The starting design is an antibody Fv set against a DUF1654 domain-containing protein from Gammaproteobacteria. Its heavy chain covers hydrophobic side chains on the target's strands, with salt bridges on either side, while its light chain hydrogen-bonds to exposed backbone. All structures and effects on binding here are computed, so they are plausible estimates rather than measurements.

Target sequence: MILAFPSPYERLSRRVSRAIQTATCHRRQQLVIMRQPGETQDDWSRLMARLAREAAVSVISITADDILLSWRARATESA

Starting design: VH: QVQLVQSGAEVKKPGASVKVSCKASGYIFLDSVINWVRQAPRQGLEWMGMIAAELGNPRYAQKFKDRVTMTRDTSTSTVYMELSSLRSEDTAVYYCARYEITNEDGAALVYWGQGTLVTVSS VL: DIVMTQTPLSLSVTPGQPASISCRSSESVVNSQGKTVLYWYLHKPGQPPQLLIYLVSNRFSGVPDRFSGSGSGTDFTLKISRVEAEDVGVYYCMQNARAPLTFGGGTKVEIK

This is the structural model for those sequences.
């Protein structure tokens, strides 16, 4: 039973959170997220800002629509 | 040590297709963003597109969008680039290259395959 | 597409002498995080391209300090303070601020 209709931002956020969780479970040090059709720039920027506040993750733009998330440098550099 | 090993040279006729492989070792494959870059004789480097290994979603340069397909096989840690409707101007060395963290929150194409010569001749 | 224009197209340099290569972008190569995403590669015959400089001025690991990068806005320069025989090849600048990723036309460096 679907109790609520998720917003586009909620779908984006869940997609990225699942990818991060999977990467973490496999002890990966980085992950690339590519923006999908239907994901707006506003929602994308909102998510990137949220992720950037997390101290354990670096958010690195590869292109305007693609980011690299990295756990390697922040864990060891105090940066 | 990170290595990208590409399939061997190919000779094709105009109108055919070619599929070049790029096998990764020495790192976690799902972390990869693999780019394809080619160089025609006496010409510069030309980016064709990229694929993220985790999601398998490609991003193609507009010039190649209708003729290129990039895929991956996670069980063999291999990325493929297929170029269809080959023309003589597609004769080039084709490289795969991987993004890597460099320093200070930067990334670059650091690891490159050895290159695959594709010759298109009638 | 961002066009990357390199000058000169070729250099013939006496060993031990300096070399300077210019790269100009048709528009800003600053990404949304404020990083200037400008790179330099060396492509030697029979080898894949190798990274020299990332983010305008940072030497990649193992790159000799005779290589230096500089620039801002749309104008960038690679300098080799003393050219050696092993430096022969084609140098490319490259931007990755916006897809498609684009390379300059290349600058061939040769020894006289």
């Amino acid at each position: 039973m679907i109790l609520a209709f998720p917003s586009p931002y909620e779908r984006l956020s869940r997609r990225v959170s699942r990818a991060i969780q999977t990467a973490t479970c496999h002890r990966r040090q980085q992950l690339v997220i590519m923006r999908q059709p239907g994901e707006t720039q506003d929602d994308w920027s909102r998510l990137m800002a949220r992720l950037a506040r997390e101290a354990a993750v670096s958010v690195i733009s590869i292109t305007a629509d693609d980011i690299l998330l990295s756990w390697r440098a922040r864990a060891t550099e105090s940066a | 040590q990170v290595q990208l090993v590409q399939s061997g040279a190919e000779v094709k006729k105009p109108g055919a297709s070619v599929k070049v492989s790029c096998k990764a070792s020495g790192y976690i494959f799902l972390d990869s963003v693999i780019n394809w870059v080619r160089q025609a004789p006496r010409q510069g480097l030309e980016w064709m597109g990229m694929i993220a290994a985790e999601l398998g979603n490609p991003r193609y340069a507009q010039k190649f969008k209708d003729r290129v397909t990039m895929t991956r096989d996670t069980s063999t840690s291999t990325v493929y680039m297929e170029l269809s409707s080959l023309r003589s101007e597609d004769t080039a060395v084709y490289y795969c290259a991987r993004y890597e963290i460099t320093n200070e929150d930067g990334a670059a194409l650091v690891y490159w395959g050895q290159g695959t010569l594709v010759t298109v001749s009638s | 597409d961002i066009v990357m224009t390199q000058t000169p197209l070729s250099l013939s340099v006496t060993p031990g002498q300096p070399a300077s290569i210019s790269c100009r972008s048709s528009e800003s190569v600053v990404n949304s995080q404020g990083k200037t995403v400008l790179y330099w590669y060396l492509h030697k015959p029979g080898q894949p391209p190798q990274l020299l400089i990332y983010l305008v001025s940072n030497r990649f690991s193992g790159v000799p300090d005779r290589f230096s990068g500089s620039g801002s806005g749309t104008d960038f320069t690679l300098k080799i303070s003393r050219v050696e025989a092993e430096d022969v090849g084609v140098y490319y600048c490259m931007q990755n601020a916006r897809a498609p990723l684009t390379f300059g036309g290349g600058t061939k460096v040769e020894i006289k």

Numbering is sequential along each chain. Binder residues are marked heavy or light, and unmarked residues belong to the target. Each step makes one mutation in the reference, the best design so far.

## Step 1: light N31T

What does light N31T do in CDR-L1? It leaves predicted binding about the same. The asparagine only grazes S61 and the threonine rests against it, but the closer fit brings no clear benefit, and the reference stays.

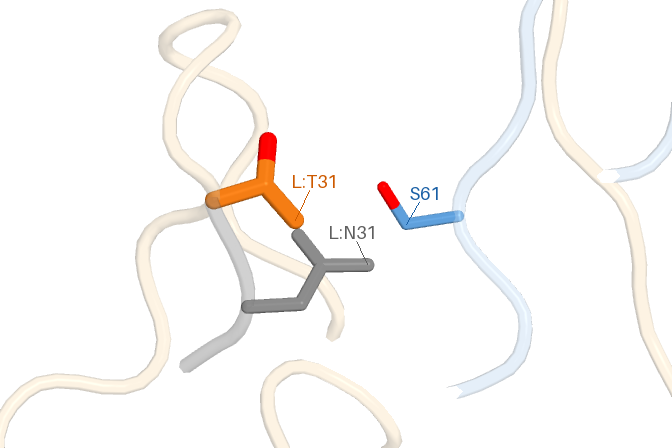
Light N31T beside S61, with the old side chain gray, the new one orange and the target blue. In every panel, a dashed line is a polar contact in that particular model; some don't hold up in repeat predictions, and the text doesn't count them.

## Step 2: heavy V33I

Does an extra carbon in CDR-H1, from heavy V33I, matter? The prediction hardly moves. Both side chains lie against V32, so valine seems sufficient and is kept.

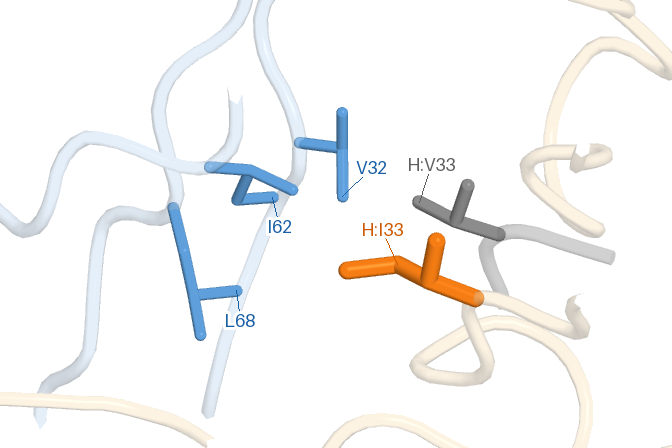
Heavy V33I with V32, I62 and L68.

## Step 3: heavy P58V

What happens when heavy P58V takes a proline out of CDR-H2? The design is predicted to bind far better and becomes the reference. Either residue merely brushes M34, but hydrogen bonds appear elsewhere, from heavy Y99 to the I62 backbone and between the backbones of light A97 and A64. Releasing proline's backbone constraint may let the Fv settle differently.

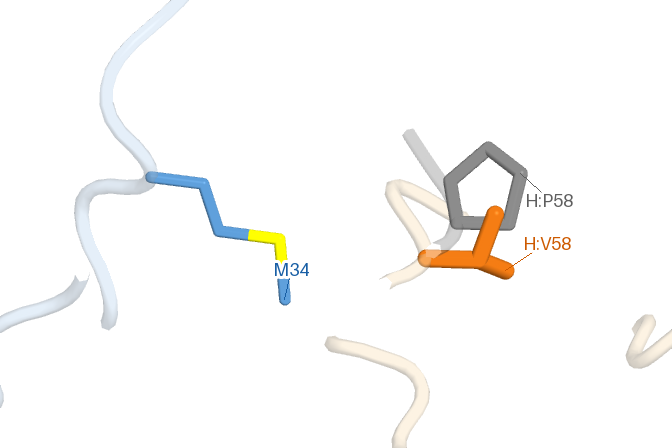
Heavy P58V near M34.

## Step 4: heavy I101F

How does an aromatic ring fare in CDR-H3, with heavy I101F? It is predicted to bind worse, so isoleucine stays. Isoleucine sits against I60 and L68, whereas phenylalanine keeps I60 but trades L68 for S70. Leaving a hydrophobic partner for a polar one may cost more than new contacts elsewhere, with Q30, S58 and I60, repay.

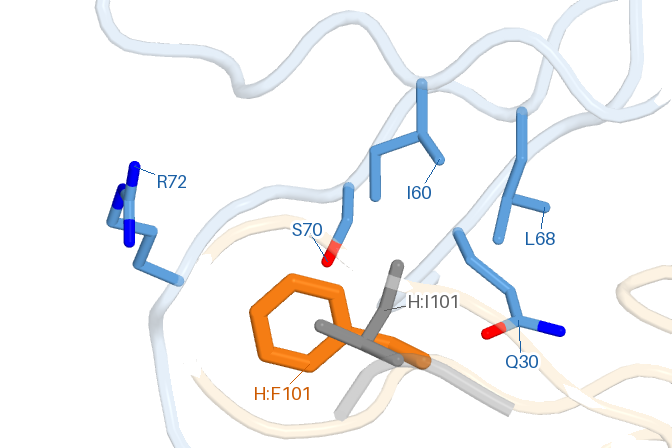
Heavy I101F among Q30, I60, L68, S70 and R72.

## Step 5: heavy A52V

And a modest enlargement in CDR-H2, heavy A52V? This variant is predicted to bind worse and is dropped. Alanine touches V32, and valine reaches M34 too, as now does heavy R59. However, heavy M50 loses M34, and both hydrogen bonds from step 3 vanish, suggesting that the bulk nudges the interface out of position.

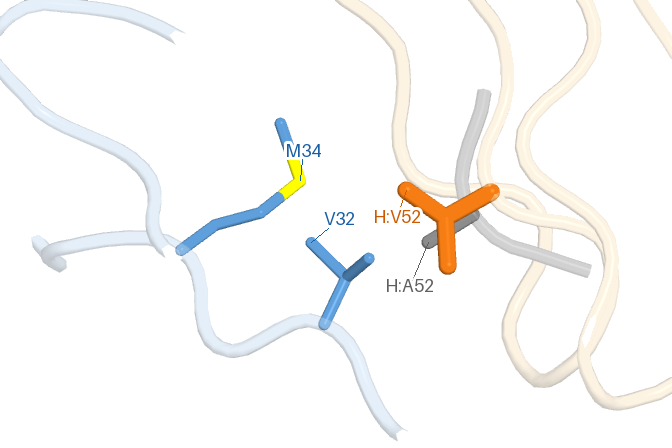
Heavy A52V beside V32 and M34.

## Step 6: heavy D31S

What follows when heavy D31S removes a charge from CDR-H1? Predicted binding holds level, and aspartate stays. Serine gives up the R28 salt bridge, and heavy Y99 loses its bond to I62. Yet serine still lies against R28 and Q30 and bonds to the Q30 backbone, while heavy E54 may satisfy the arginine's charge.

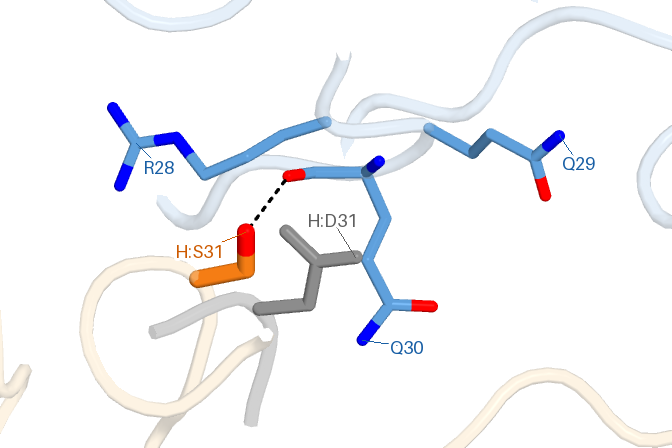
Heavy D31S with R28, Q29 and Q30.

## Step 7: light N96T

Does light N96T in CDR-L3 shift the balance? The variant is predicted to bind about as well, and the reference stands. Asparagine hydrogen-bonds to the I62 backbone, while threonine only skims I62 and T63, so that bond appears dispensable.

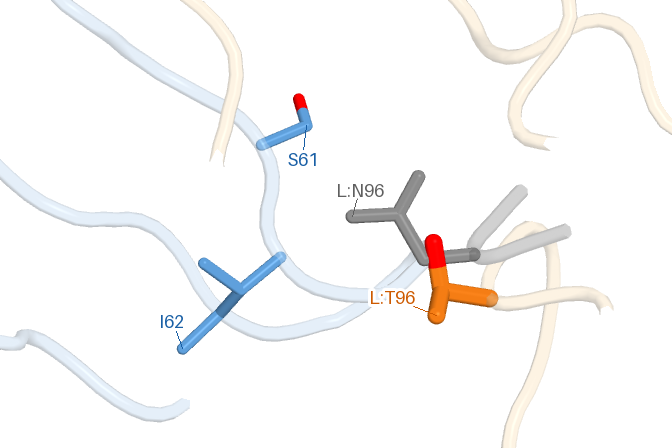
Light N96T near S61 and I62.

## Step 8: heavy E54Y

What if heavy E54Y swaps an acid for a ring in CDR-H2? The result is predicted to bind better and is the new reference. Glutamate forms a salt bridge with R28, whereas tyrosine nestles against A23, H26, R28 and L31 and hydrogen-bonds to H26.

Elsewhere, heavy L55 meets L31, heavy N57 bonds to the V32 backbone and heavy Y27 to R72. The broader fit probably outweighs the lost salt bridge and other losses, including backbone hydrogen bonds from heavy L30 and heavy D31.

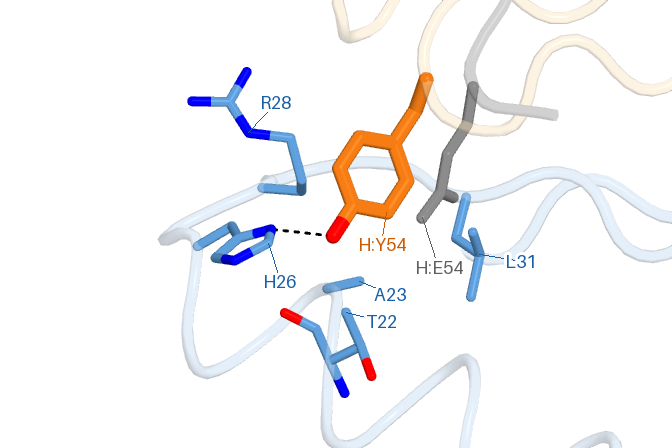
Heavy E54Y among T22, A23, H26, R28 and L31.

## Step 9: heavy D105N

Does neutralizing an acid in CDR-H3, through heavy D105N, register? Predicted binding is much the same, so aspartate remains. Both residues make only glancing contact with S58 and I60, and the bond from heavy Y27 to R72 disappears at no evident cost.

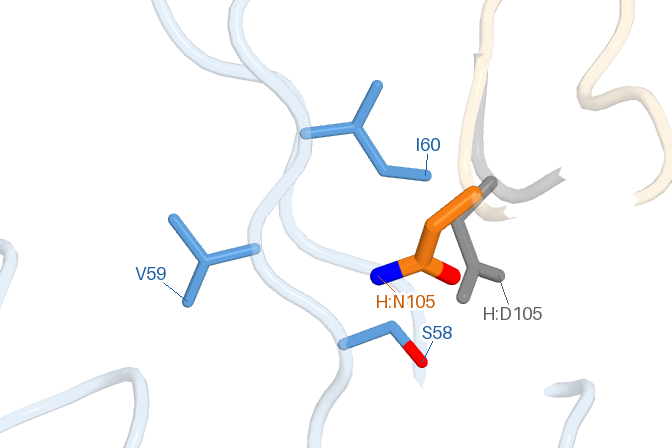
Heavy D105N near S58, V59 and I60.

## Step 10: heavy V58T

What comes of introducing a hydroxyl with heavy V58T? The two designs are predicted to bind alike, and valine stays. Both residues scarcely reach M34, and heavy Y27 again releases R72. The tie fits the idea that removing proline is what counts here.

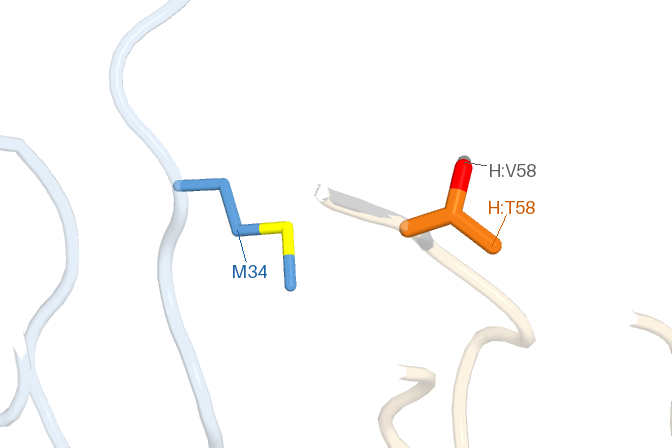
Heavy V58T near M34.

## Step 11: light A97E

How is a new charge in CDR-L3, light A97E, received? It makes no real difference to predicted binding and is not kept. The bond to A64 runs from backbone to backbone, so either residue can supply it. Light R98 loses contact with A64, and heavy Y27 and heavy Y99 lose hydrogen bonds, without apparent penalty.

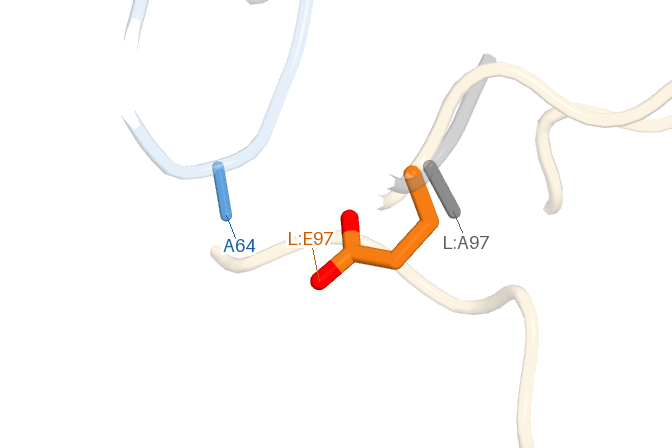
Light A97E beside A64.

## Step 12: heavy D31T

Where does threonine lead, in heavy D31T? This design is predicted to bind far worse, so aspartate stays. Threonine keeps contact with Q30 but loses the R28 salt bridge and a bond to the Q29 backbone. Heavy Y54 also stops packing against H26, and heavy N57 and heavy Y27 lose their hydrogen bonds.

Why the contrast with serine? With heavy E54 gone, this may be the only acid pairing with R28, or threonine's branch may fit poorly. Both the background and the side chain differ, so the cause remains open.

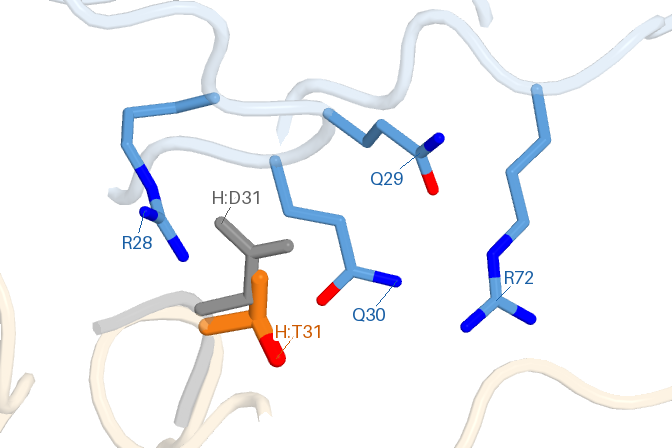
Heavy D31T with R28, Q29, Q30 and R72.

## Step 13: heavy Y99M

What about a flexible chain in place of a CDR-H3 ring, heavy Y99M? It is predicted to bind better and is carried forward. Methionine still rests on I62, though it lacks tyrosine's bond to that backbone, and heavy Y27 releases R72. Light N96 now bonds to the I62 backbone, heavy A107 meets I62 and heavy D105 meets I60. The slimmer side chain may let its neighbors close in.

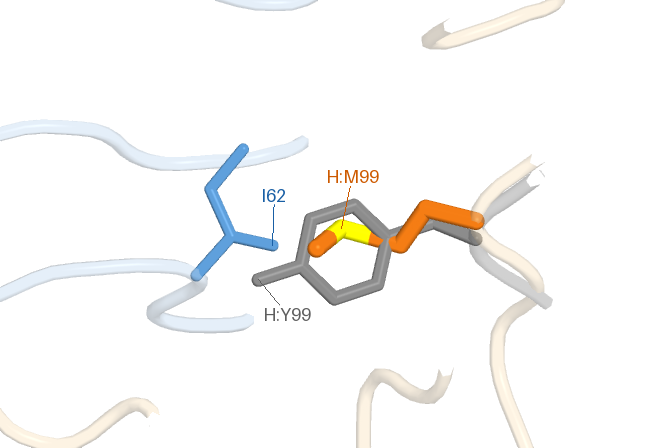
Heavy Y99M beside I62.

## Step 14: light N96V

How does a nonpolar replacement, light N96V, compare? Predicted binding is essentially unchanged, and asparagine stays. Valine loses the I62 backbone bond and only grazes I62 and T63. New bonds from heavy D31 to Q30 and light S32 to S61 may offset reduced packing at M34 and T63.

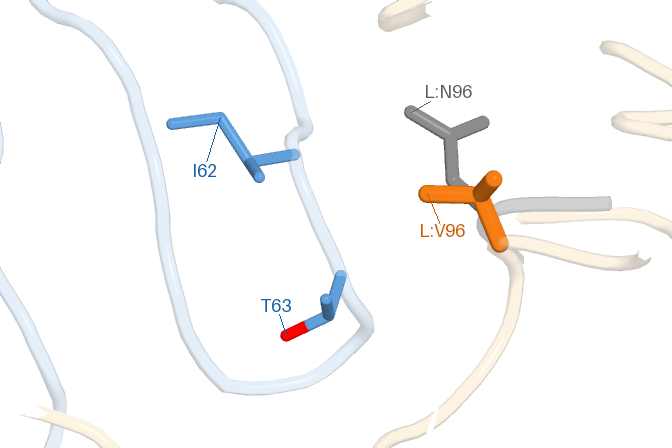
Light N96V near I62 and T63.

## Step 15: light N96T

Does light N96T behave differently with heavy M99 present? Again the prediction is a tie, and the reference holds. As before, faint contact with I62 and T63 replaces the hydrogen bond, which seems to contribute little.

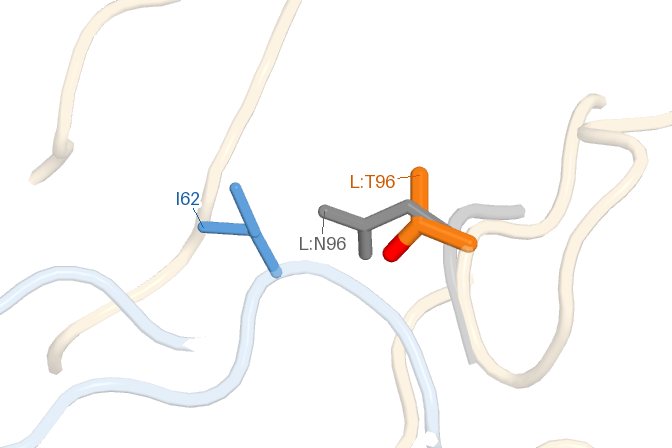
Light N96T near I62.

## What the target wants

The best design combines heavy P58V, heavy E54Y and heavy Y99M, and is predicted to bind far better than the start, with a confidently modelled interface.

Final design: VH: QVQLVQSGAEVKKPGASVKVSCKASGYIFLDSVINWVRQAPRQGLEWMGMIAAYLGNVRYAQKFKDRVTMTRDTSTSTVYMELSSLRSEDTAVYYCARMEITNEDGAALVYWGQGTLVTVSS VL: DIVMTQTPLSLSVTPGQPASISCRSSESVVNSQGKTVLYWYLHKPGQPPQLLIYLVSNRFSGVPDRFSGSGSGTDFTLKISRVEAEDVGVYYCMQNARAPLTFGGGTKVEIK

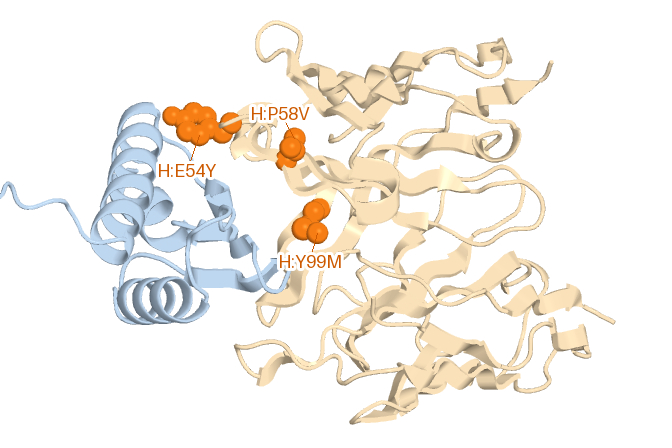
The final complex, with the target pale blue, the binder pale orange and the changed side chains as orange spheres.

The predictions favor a heavy chain that covers the target's hydrophobic strands without crowding them: alanine at heavy 52 against V32, methionine at heavy 99 against I62, and isoleucine at heavy 101 across I60 and L68. Around H26 and R28, they favor tyrosine at heavy 54 together with aspartate at heavy 31. Valine and threonine serve equally at heavy 58.

Heavy M50 on M34, heavy R59 paired with D66 and light Q33 along the V59 and S61 backbone also support the modelled interface, though none is varied. Light 31, 96 and 97 tolerate the replacements tried. The predictions argue against proline at heavy 58, valine at heavy 52, phenylalanine at heavy 101 and, at least alongside heavy Y54, threonine at heavy 31.